Client: The target is a DUF4440 domain-containing protein from Methylophilaceae.

Target sequence: MTNSDFNAVATQLNQAWDAAFNVKDHAQVVSFYDDEATVLPAGAGQVNGKDALLTFWQGAIASGIVDHKLELIHAEADGNLAFQRGHWSAAVVNAEGQRQSFSGNVHLLYRKQADGNWKLLSHIWN

Starting nanobody, numbered sequentially along the chain: QVQLQESGGGLVQAGGSLRLSCAASGGSISNYPMGWFRQAPGKEREFVAASDWNGDRTYYADSVRGRFTISRDNAKNTVYLEMNSLKPEDTAVYYCAAGALFLGDPLPLENYHFWGQGTQVTVSS

The two are predicted to dock like this:
Amino acid sequence: MTNSDFNAVATQLNQAWDAAFNVKDHAQVVSFYDDEATVLPAGAGQVNGKDALLTFWQGAIASGIVDHKLELIHAEADGNLAFQRGHWSAAVVNAEGQRQSFSGNVHLLYRKQADGNWKLLSHIWN
Amino acid sequence: QVQLQESGGGLVQAGGSLRLSCAASGGSISNYPMGWFRQAPGKEREFVAASDWNGDRTYYADSVRGRFTISRDNAKNTVYLEMNSLKPEDTAVYYCAAGALFLGDPLPLENYHFWGQGTQVTVSS
Repeated sequence: MTNSDFNAVATQLNQAWDAAFNVKDHAQVVSFYDDEATVLPAGAGQVNGKDALLTFWQGAIASGIVDHKLELIHAEADGNLAFQRGHWSAAVVNAEGQRQSFSGNVHLLYRKQADGNWKLLSHIWN
Repeated sequence: QVQLQESGGGLVQAGGSLRLSCAASGGSISNYPMGWFRQAPGKEREFVAASDWNGDRTYYADSVRGRFTISRDNAKNTVYLEMNSLKPEDTAVYYCAAGALFLGDPLPLENYHFWGQGTQVTVSS
């Protein structure tokens, strides 16, 4: 796969992830992750493996995070590994109904599965 | 949405101890990073302590490290602040807060979106 081909793949993966999160389907969000995946959240300890990821993403949705968006900056693939550098944004609506927006940088590492699909192996943001 | 209520404040002599409680309802504390902040009269609200969503990591302001301990009791849906070796400068209204999981460092005030009403701690010399 050429580097320009993976930019299109990463864009589609971003859209699928955002759609799953924004309809509050934490199980579908976790389905995008490799069985050995690690999430490295800003300001928190790492989250290892799918059981912990289910709890983690359910918590993120339950805390009121909405309007999540991943914006691709650059992506490349080499063999069975690929990465993206990107920008994330999201909002939280507080108990008074007030909206606050947040954003930062994200790095995603993917591993190609036996069926040819790409899954998240590592996910870090600040 | 989670609602938070602090209790356990009061008057204590310097060198004494208090345990503050933060009872949560309308949501599970296991879904949130939780923090304690304080505000003395005429001062801005300042960070005291925080716990990530599962309790694996804790953070403390330098002024309270070694004296204060944050902990969780998920069965009671309650967060605690154990305050030992209290000083007059610890006098403040103490607030419990809950943040969101990926909005940055849980230490800054802007990362916490749900707040309790506060409990007064007064440390006499």

Consultant: All structures and binding outcomes here are predictions from modelled complexes, not measurements.

Client: The first variant is F102A. The binder's Phe102, in CDR3, lies against target Phe21, Trp57, Ala60, Ile65, His68, Trp88 and Trp125. Is the variant predicted to bind more strongly or more weakly?

Consultant: More strongly, so it becomes the parent. Ala102 touches target Phe56 and Trp125 and keeps the backbone hydrogen bond to Trp125. Binder Leu101 gains a backbone hydrogen bond to target Ser63, and binder Leu103 reaches target Ile65, though binder Trp53 loses target Val47. Removing the ring may let the loop settle more comfortably.

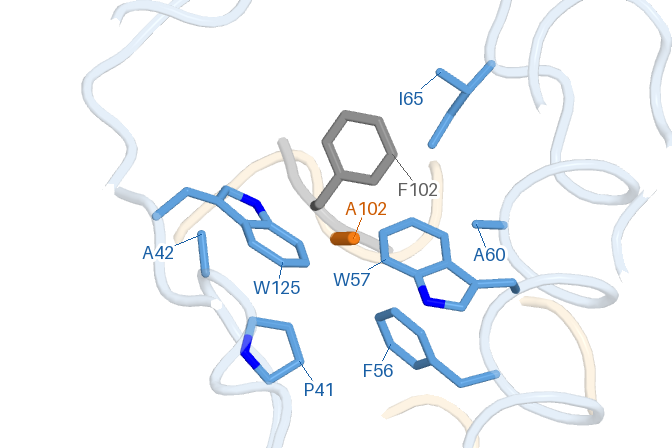
F102A near target Phe56, Trp57, Ile65 and Trp125, with the old side chain gray, the new one orange and target residues blue. The close-ups each come from a single predicted structure, whose polar contacts are dashed; some don't hold up in repeat predictions, and the text doesn't count them.

Client: The binder's Trp53, in CDR2, rests on target Thr55 and Phe56. How does W53V affect the computed favourability of binding?

Consultant: It drops sharply, and no reliable binding arrangement emerges. Valine is probably too short to replace an aromatic ring against this helix.

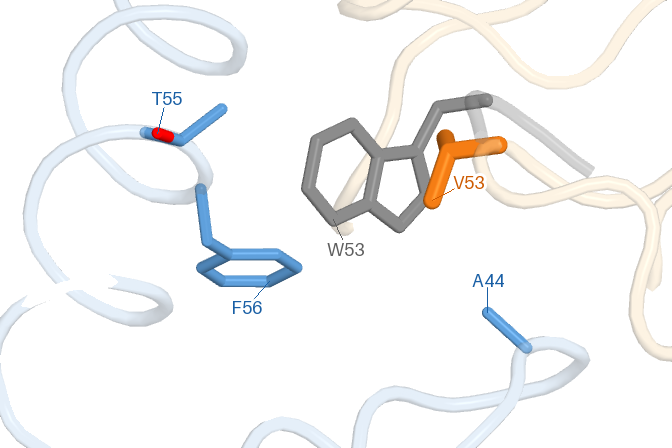
W53V beside target Ala44, Thr55 and Phe56.

Client: In L101V+G104Q, binder Leu101 starts out against target Phe56, Gly59 and Ala60, while binder Gly104 grazes target Ala42 and Gly43. Is the variant predicted to be less effective at binding?

Consultant: Yes, and its placement is uncertain. Valine branches close to the backbone and may fit poorly, or glutamine may crowd the target loop. The two effects cannot be separated.

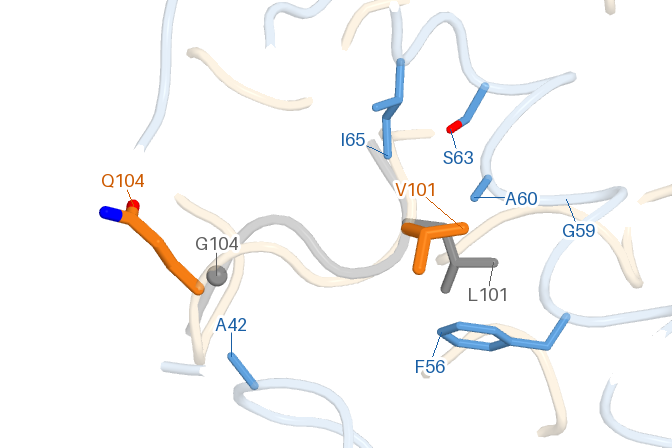
L101V+G104Q with target Ala42, Phe56, Gly59 and Ala60.

Client: L101Y changes that same leucine alone. Is the prediction stronger or weaker than for the parent?

Consultant: Weaker, with no dependable pose. The target helix comes close at Gly59 and Ala60, and may leave too little room for a ring.

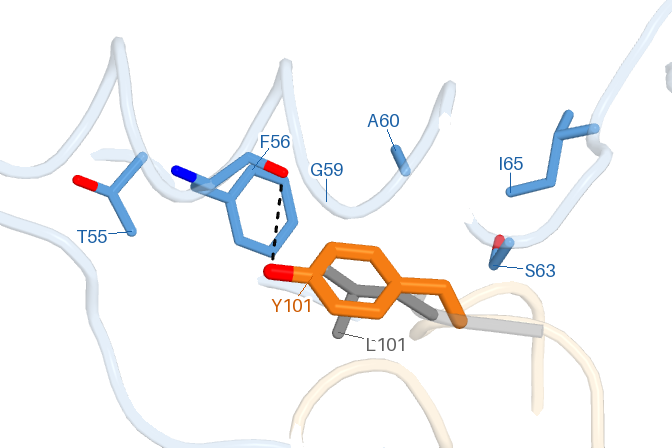
L101Y against target Phe56, Gly59, Ala60 and Ser63.

Client: The binder's Asp52, in CDR2, only brushes target Gly43, Ala44 and Gly45. What does D52F do to predicted favourability?

Consultant: It falls steeply, and the model cannot place the binder convincingly. A bulky ring probably does not fit beside this loop of small residues.

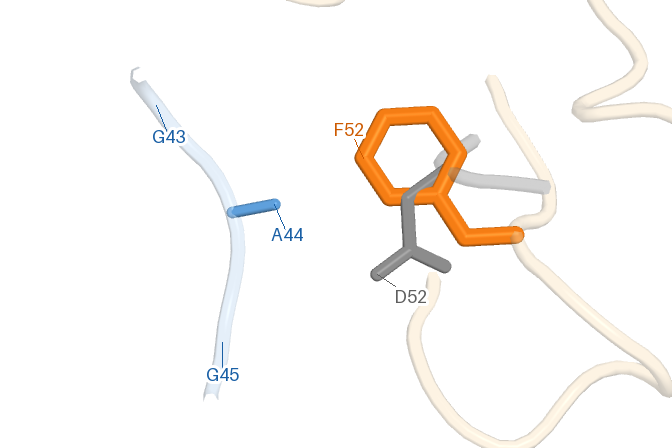
D52F next to target Gly43, Ala44 and Gly45.

Client: The binder's Tyr32, in CDR1, leans on target Ser63. Does Y32F make binding less effective in the model?

Consultant: Yes, and the docking becomes unreliable. Only a hydroxyl is removed, so a polar ring tip may suit this spot. In the starting design it could explain Tyr32's hydrogen bond to the backbone of target Ala62, but the parent lacks that bond.

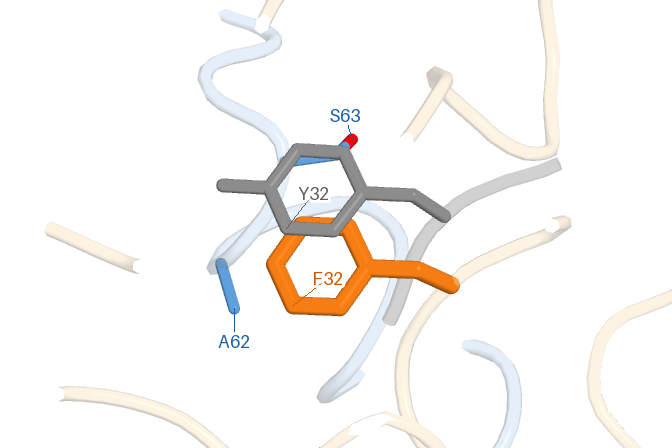
Y32F near target Ala62 and Ser63.

Client: D105S+F114L changes two lightly engaged CDR3 residues. Binder Asp105 skims target Gly43, and binder Phe114 skims target Ser63, Val93 and Ala95. Is binding expected to be stronger or weaker?

Consultant: Weaker, without a trustworthy pose. Such faint contacts explain little, and either the lost charge or the lost ring could matter.

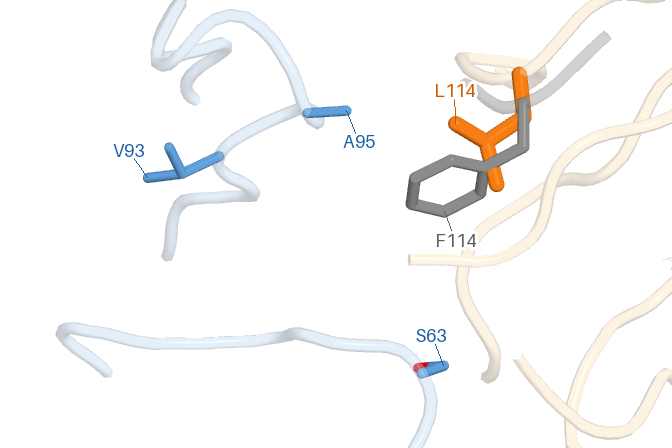
F114L with target Ser63, Val93 and Ala95.

Client: Binder Gly99 hardly meets target Ser63, while binder Leu103 nestles against target Ile65, Trp88 and Phe102. How does computed favourability respond to G99Y+L103K?

Consultant: It goes down, and no clear arrangement is found. Putting a charged lysine into that hydrophobic patch is a plausible cost, though the tyrosine may also contribute.

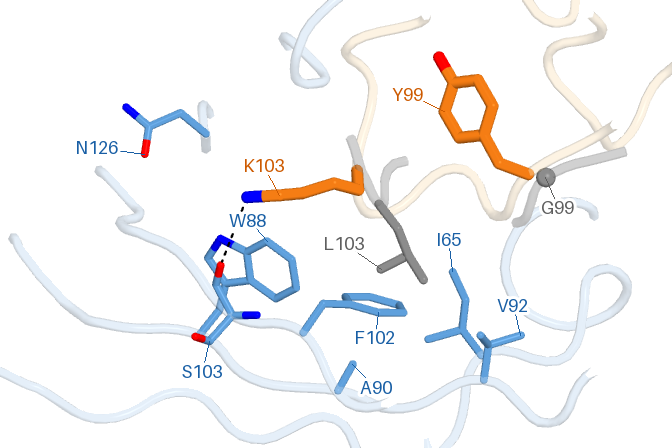
G99Y+L103K with target Ile65, Trp88, Val92 and Phe102.

Client: The binder's His113, in CDR3, contacts target Val92 and Phe102 and hydrogen-bonds to target Gln100. Does H113A leave the binder predicted to be less effective?

Consultant: No, more effective, and this is the new parent. Ala113 touches target Asn94, and binder Phe114 now lies on target Val92. The smaller residue may let the neighbouring ring approach the strand, outweighing the lost hydrogen bond.

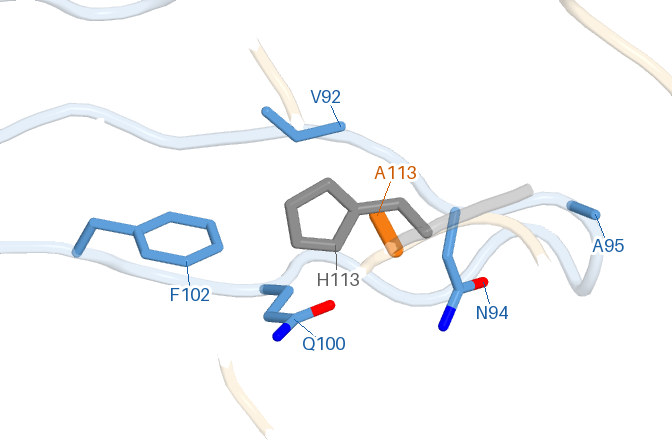
H113A beside target Val92, Asn94, Gln100 and Phe102.

Client: Binder Asp52 now touches target Ala44 and hydrogen-bonds to the backbone of target Gly45. Binder Leu101 still meets target Phe56, Gly59, Ala60 and Ser63. Is D52S+L101N modelled as stronger or weaker?

Consultant: Stronger, so both mutations carry forward. Ser52 stays on Ala44, while Asn101 only grazes target Ala60, Ser63 and Ile65, and binder Ala102 loses its packing with target Trp125. Binder Asp56 and Tyr59 gain hydrogen bonds to the backbones of target Gly45 and Gly43, respectively. Serine may help CDR2 sit closer, but neither mutation is isolated.

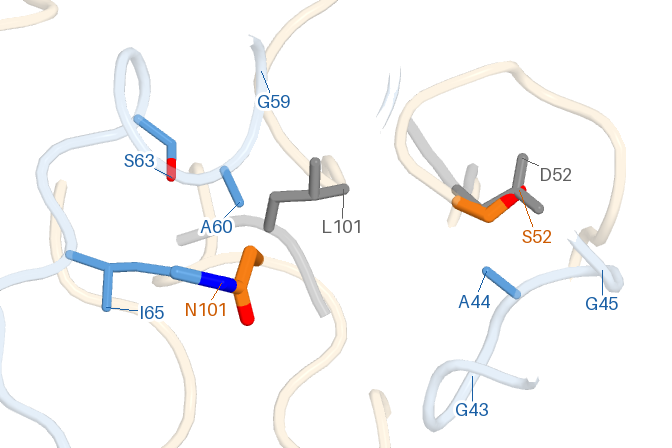
D52S+L101N with target Gly43, Ala44, Gly45, Ala60 and Ser63.

Client: Binder Phe114 now covers target Val92 and Asn94. What happens to predicted favourability with F114L alone?

Consultant: It drops a long way, leaving no credible pose. Leucine is hydrophobic too, so the strand probably needs the broad, flat face of the ring.

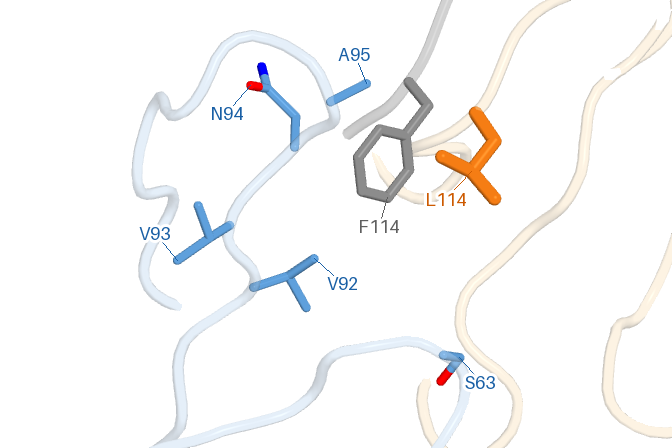
F114L near target Val92, Val93, Asn94 and Ala95.

Client: The binder's Tyr112, in CDR3, scarcely touches target Gln100. Is Y112T expected to make binding less effective?

Consultant: Yes, much less, and the binder shifts position. Thr112 forms a backbone-to-backbone hydrogen bond with target Ala95, and binder residues 101 to 103 gain contacts. However, the binder's framework Gln1 loses its hydrogen bonds to the backbone of target Val93, Asn94 and Ala95. Tyrosine may support the shape of CDR3 more than it grips the target.

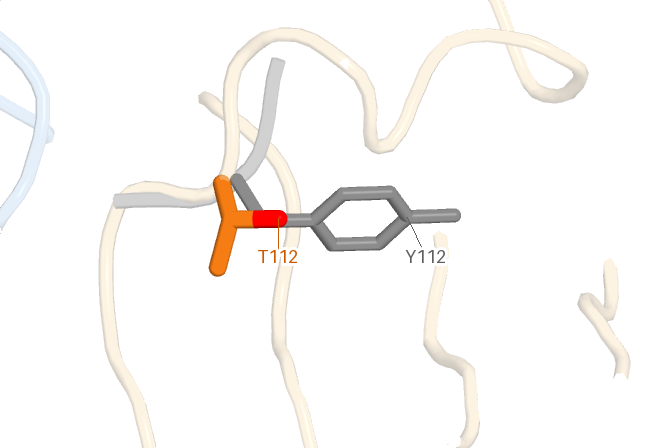
Y112T, with the old binder laid onto the new pose and no target residue close enough to draw.

Client: F114Y adds a hydroxyl to the binder ring lying on target Val92 and Asn94. Is the prediction stronger or weaker?

Consultant: Weaker. Tyr114 holds no steady target contact. Binder Asn31 and Leu103 find new contacts, but the hydrogen bonds from binder Gln1 to target Ala95 and binder Ala102 to target Trp125 disappear. The hydroxyl may be hard to accommodate, displacing the ring.

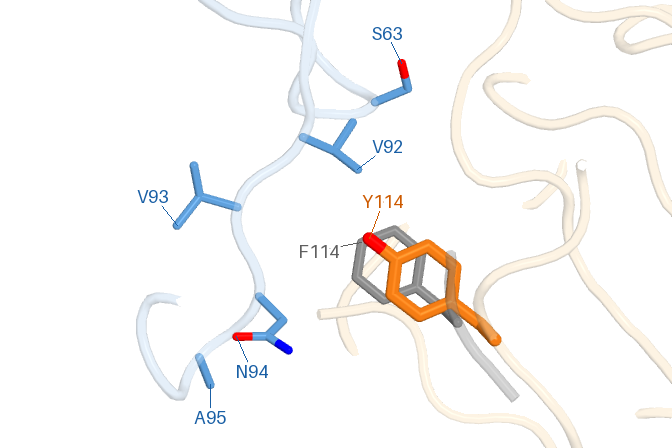
F114Y near target Ser63, Val92 and Asn94.

Client: Binder Trp53 still rests on target Thr55 and Phe56. How does W53Y change computed favourability?

Consultant: It goes up, and the variant becomes the parent. Tyr53 keeps Phe56 and trades Thr55 for target Ala44. Given the valine result, this position seems to need an aromatic ring, and the smaller one may fit better between helix and loop.

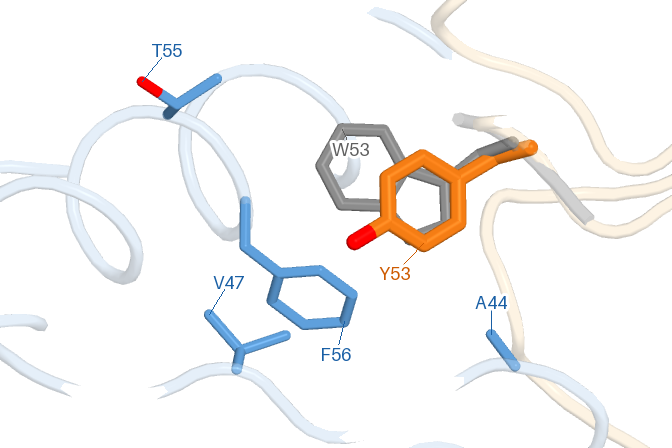
W53Y among target Ala44, Val47, Thr55 and Phe56.

Client: The binder's Pro33, in CDR1, has no steady target contact. Does P33A reduce predicted effectiveness?

Consultant: No, it raises it, and the mutation is kept. Ala33 has no steady contact either, so the interface offers no explanation. Releasing proline's backbone constraint might help the loops settle.

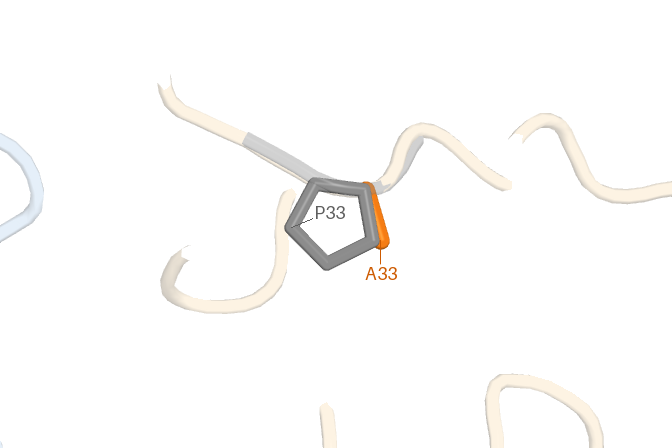
P33A, with no target residue close enough to draw.

Client: In this parent, binder Phe114 again lies on target Val92 and Asn94. Is F114L predicted to be stronger or weaker here?

Consultant: Far weaker, with no settled pose. The changes in CDR1 and CDR2 apparently do not relieve the need for this ring.

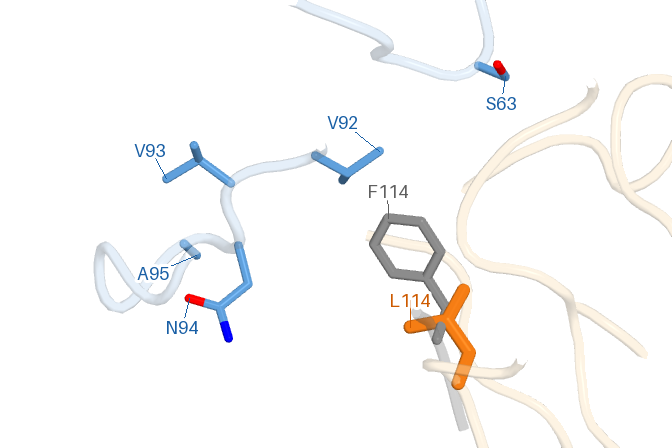
F114L beside target Val92, Asn94 and Ala95.

Client: Binder Gly99 has no steady target contact, and binder Asn101 now touches target Gly59 and Ala60, with a backbone hydrogen bond to target Ser63. How does G99L+N101L affect modelled favourability?

Consultant: It goes up, and both mutations are kept. Leu101 retains those contacts and adds target Phe56, while Leu99 makes no steady contact. Binder Gln1 gains a hydrogen bond to the backbone of target Ala95, and binder Ala113 loses target Asn94. Restored hydrophobic packing is a plausible reason, but Leu99 could also help by shaping the loop.

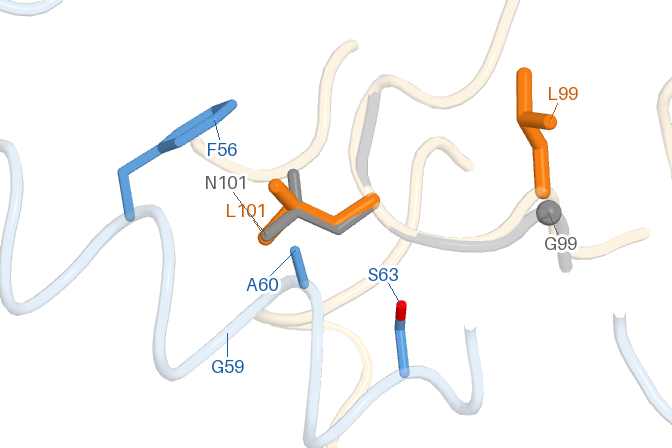
G99L+N101L with target Phe56, Gly59, Ala60 and Ser63.

Client: Which design is best overall?

Consultant: That last one, carrying P33A+D52S+W53Y+G99L+F102A+H113A, with leucine back at position 101. It is predicted to bind far better than the starting design, and its interface is modelled with confidence.

Final sequence: QVQLQESGGGLVQAGGSLRLSCAASGGSISNYAMGWFRQAPGKEREFVAASSYNGDRTYYADSVRGRFTISRDNAKNTVYLEMNSLKPEDTAVYYCAALALALGDPLPLENYAFWGQGTQVTVSS

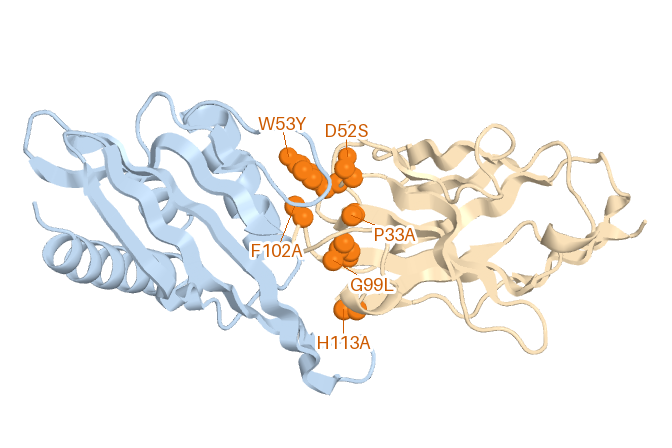
The whole final complex, with the target pale blue, the binder pale orange and side chains that differ from the start as orange spheres.

Client: So what does this target want from a binder?

Consultant: The predictions favor moderate-sized hydrophobic side chains at the centre of CDR3. Binder Leu101 covers target Phe56, Gly59 and Ala60, although asparagine is tolerated there alongside D52S. Binder Leu103 meets target Ile65, Trp88 and Phe102. Between them, a small alanine suits position 102, whose backbone bonds to target Trp125.

On the target strand at Val92 and Asn94, they favor phenylalanine at binder position 114, with alanine beside it at 113. In CDR2, they favor a small residue at 52 and tyrosine at 53, while binder Asp56 and Tyr59 bond to the backbone of the target's Gly43 to Gly45 loop. Binder Tyr32 and Tyr112 are worth keeping despite their light contacts, and alanine is preferred to proline at 33.

In the binder, the predictions argue against rings at 52, 101 and 102, valine at 53, and leucine or tyrosine at 114. Lysine at 103 is also suspect, though it appears only in a pair.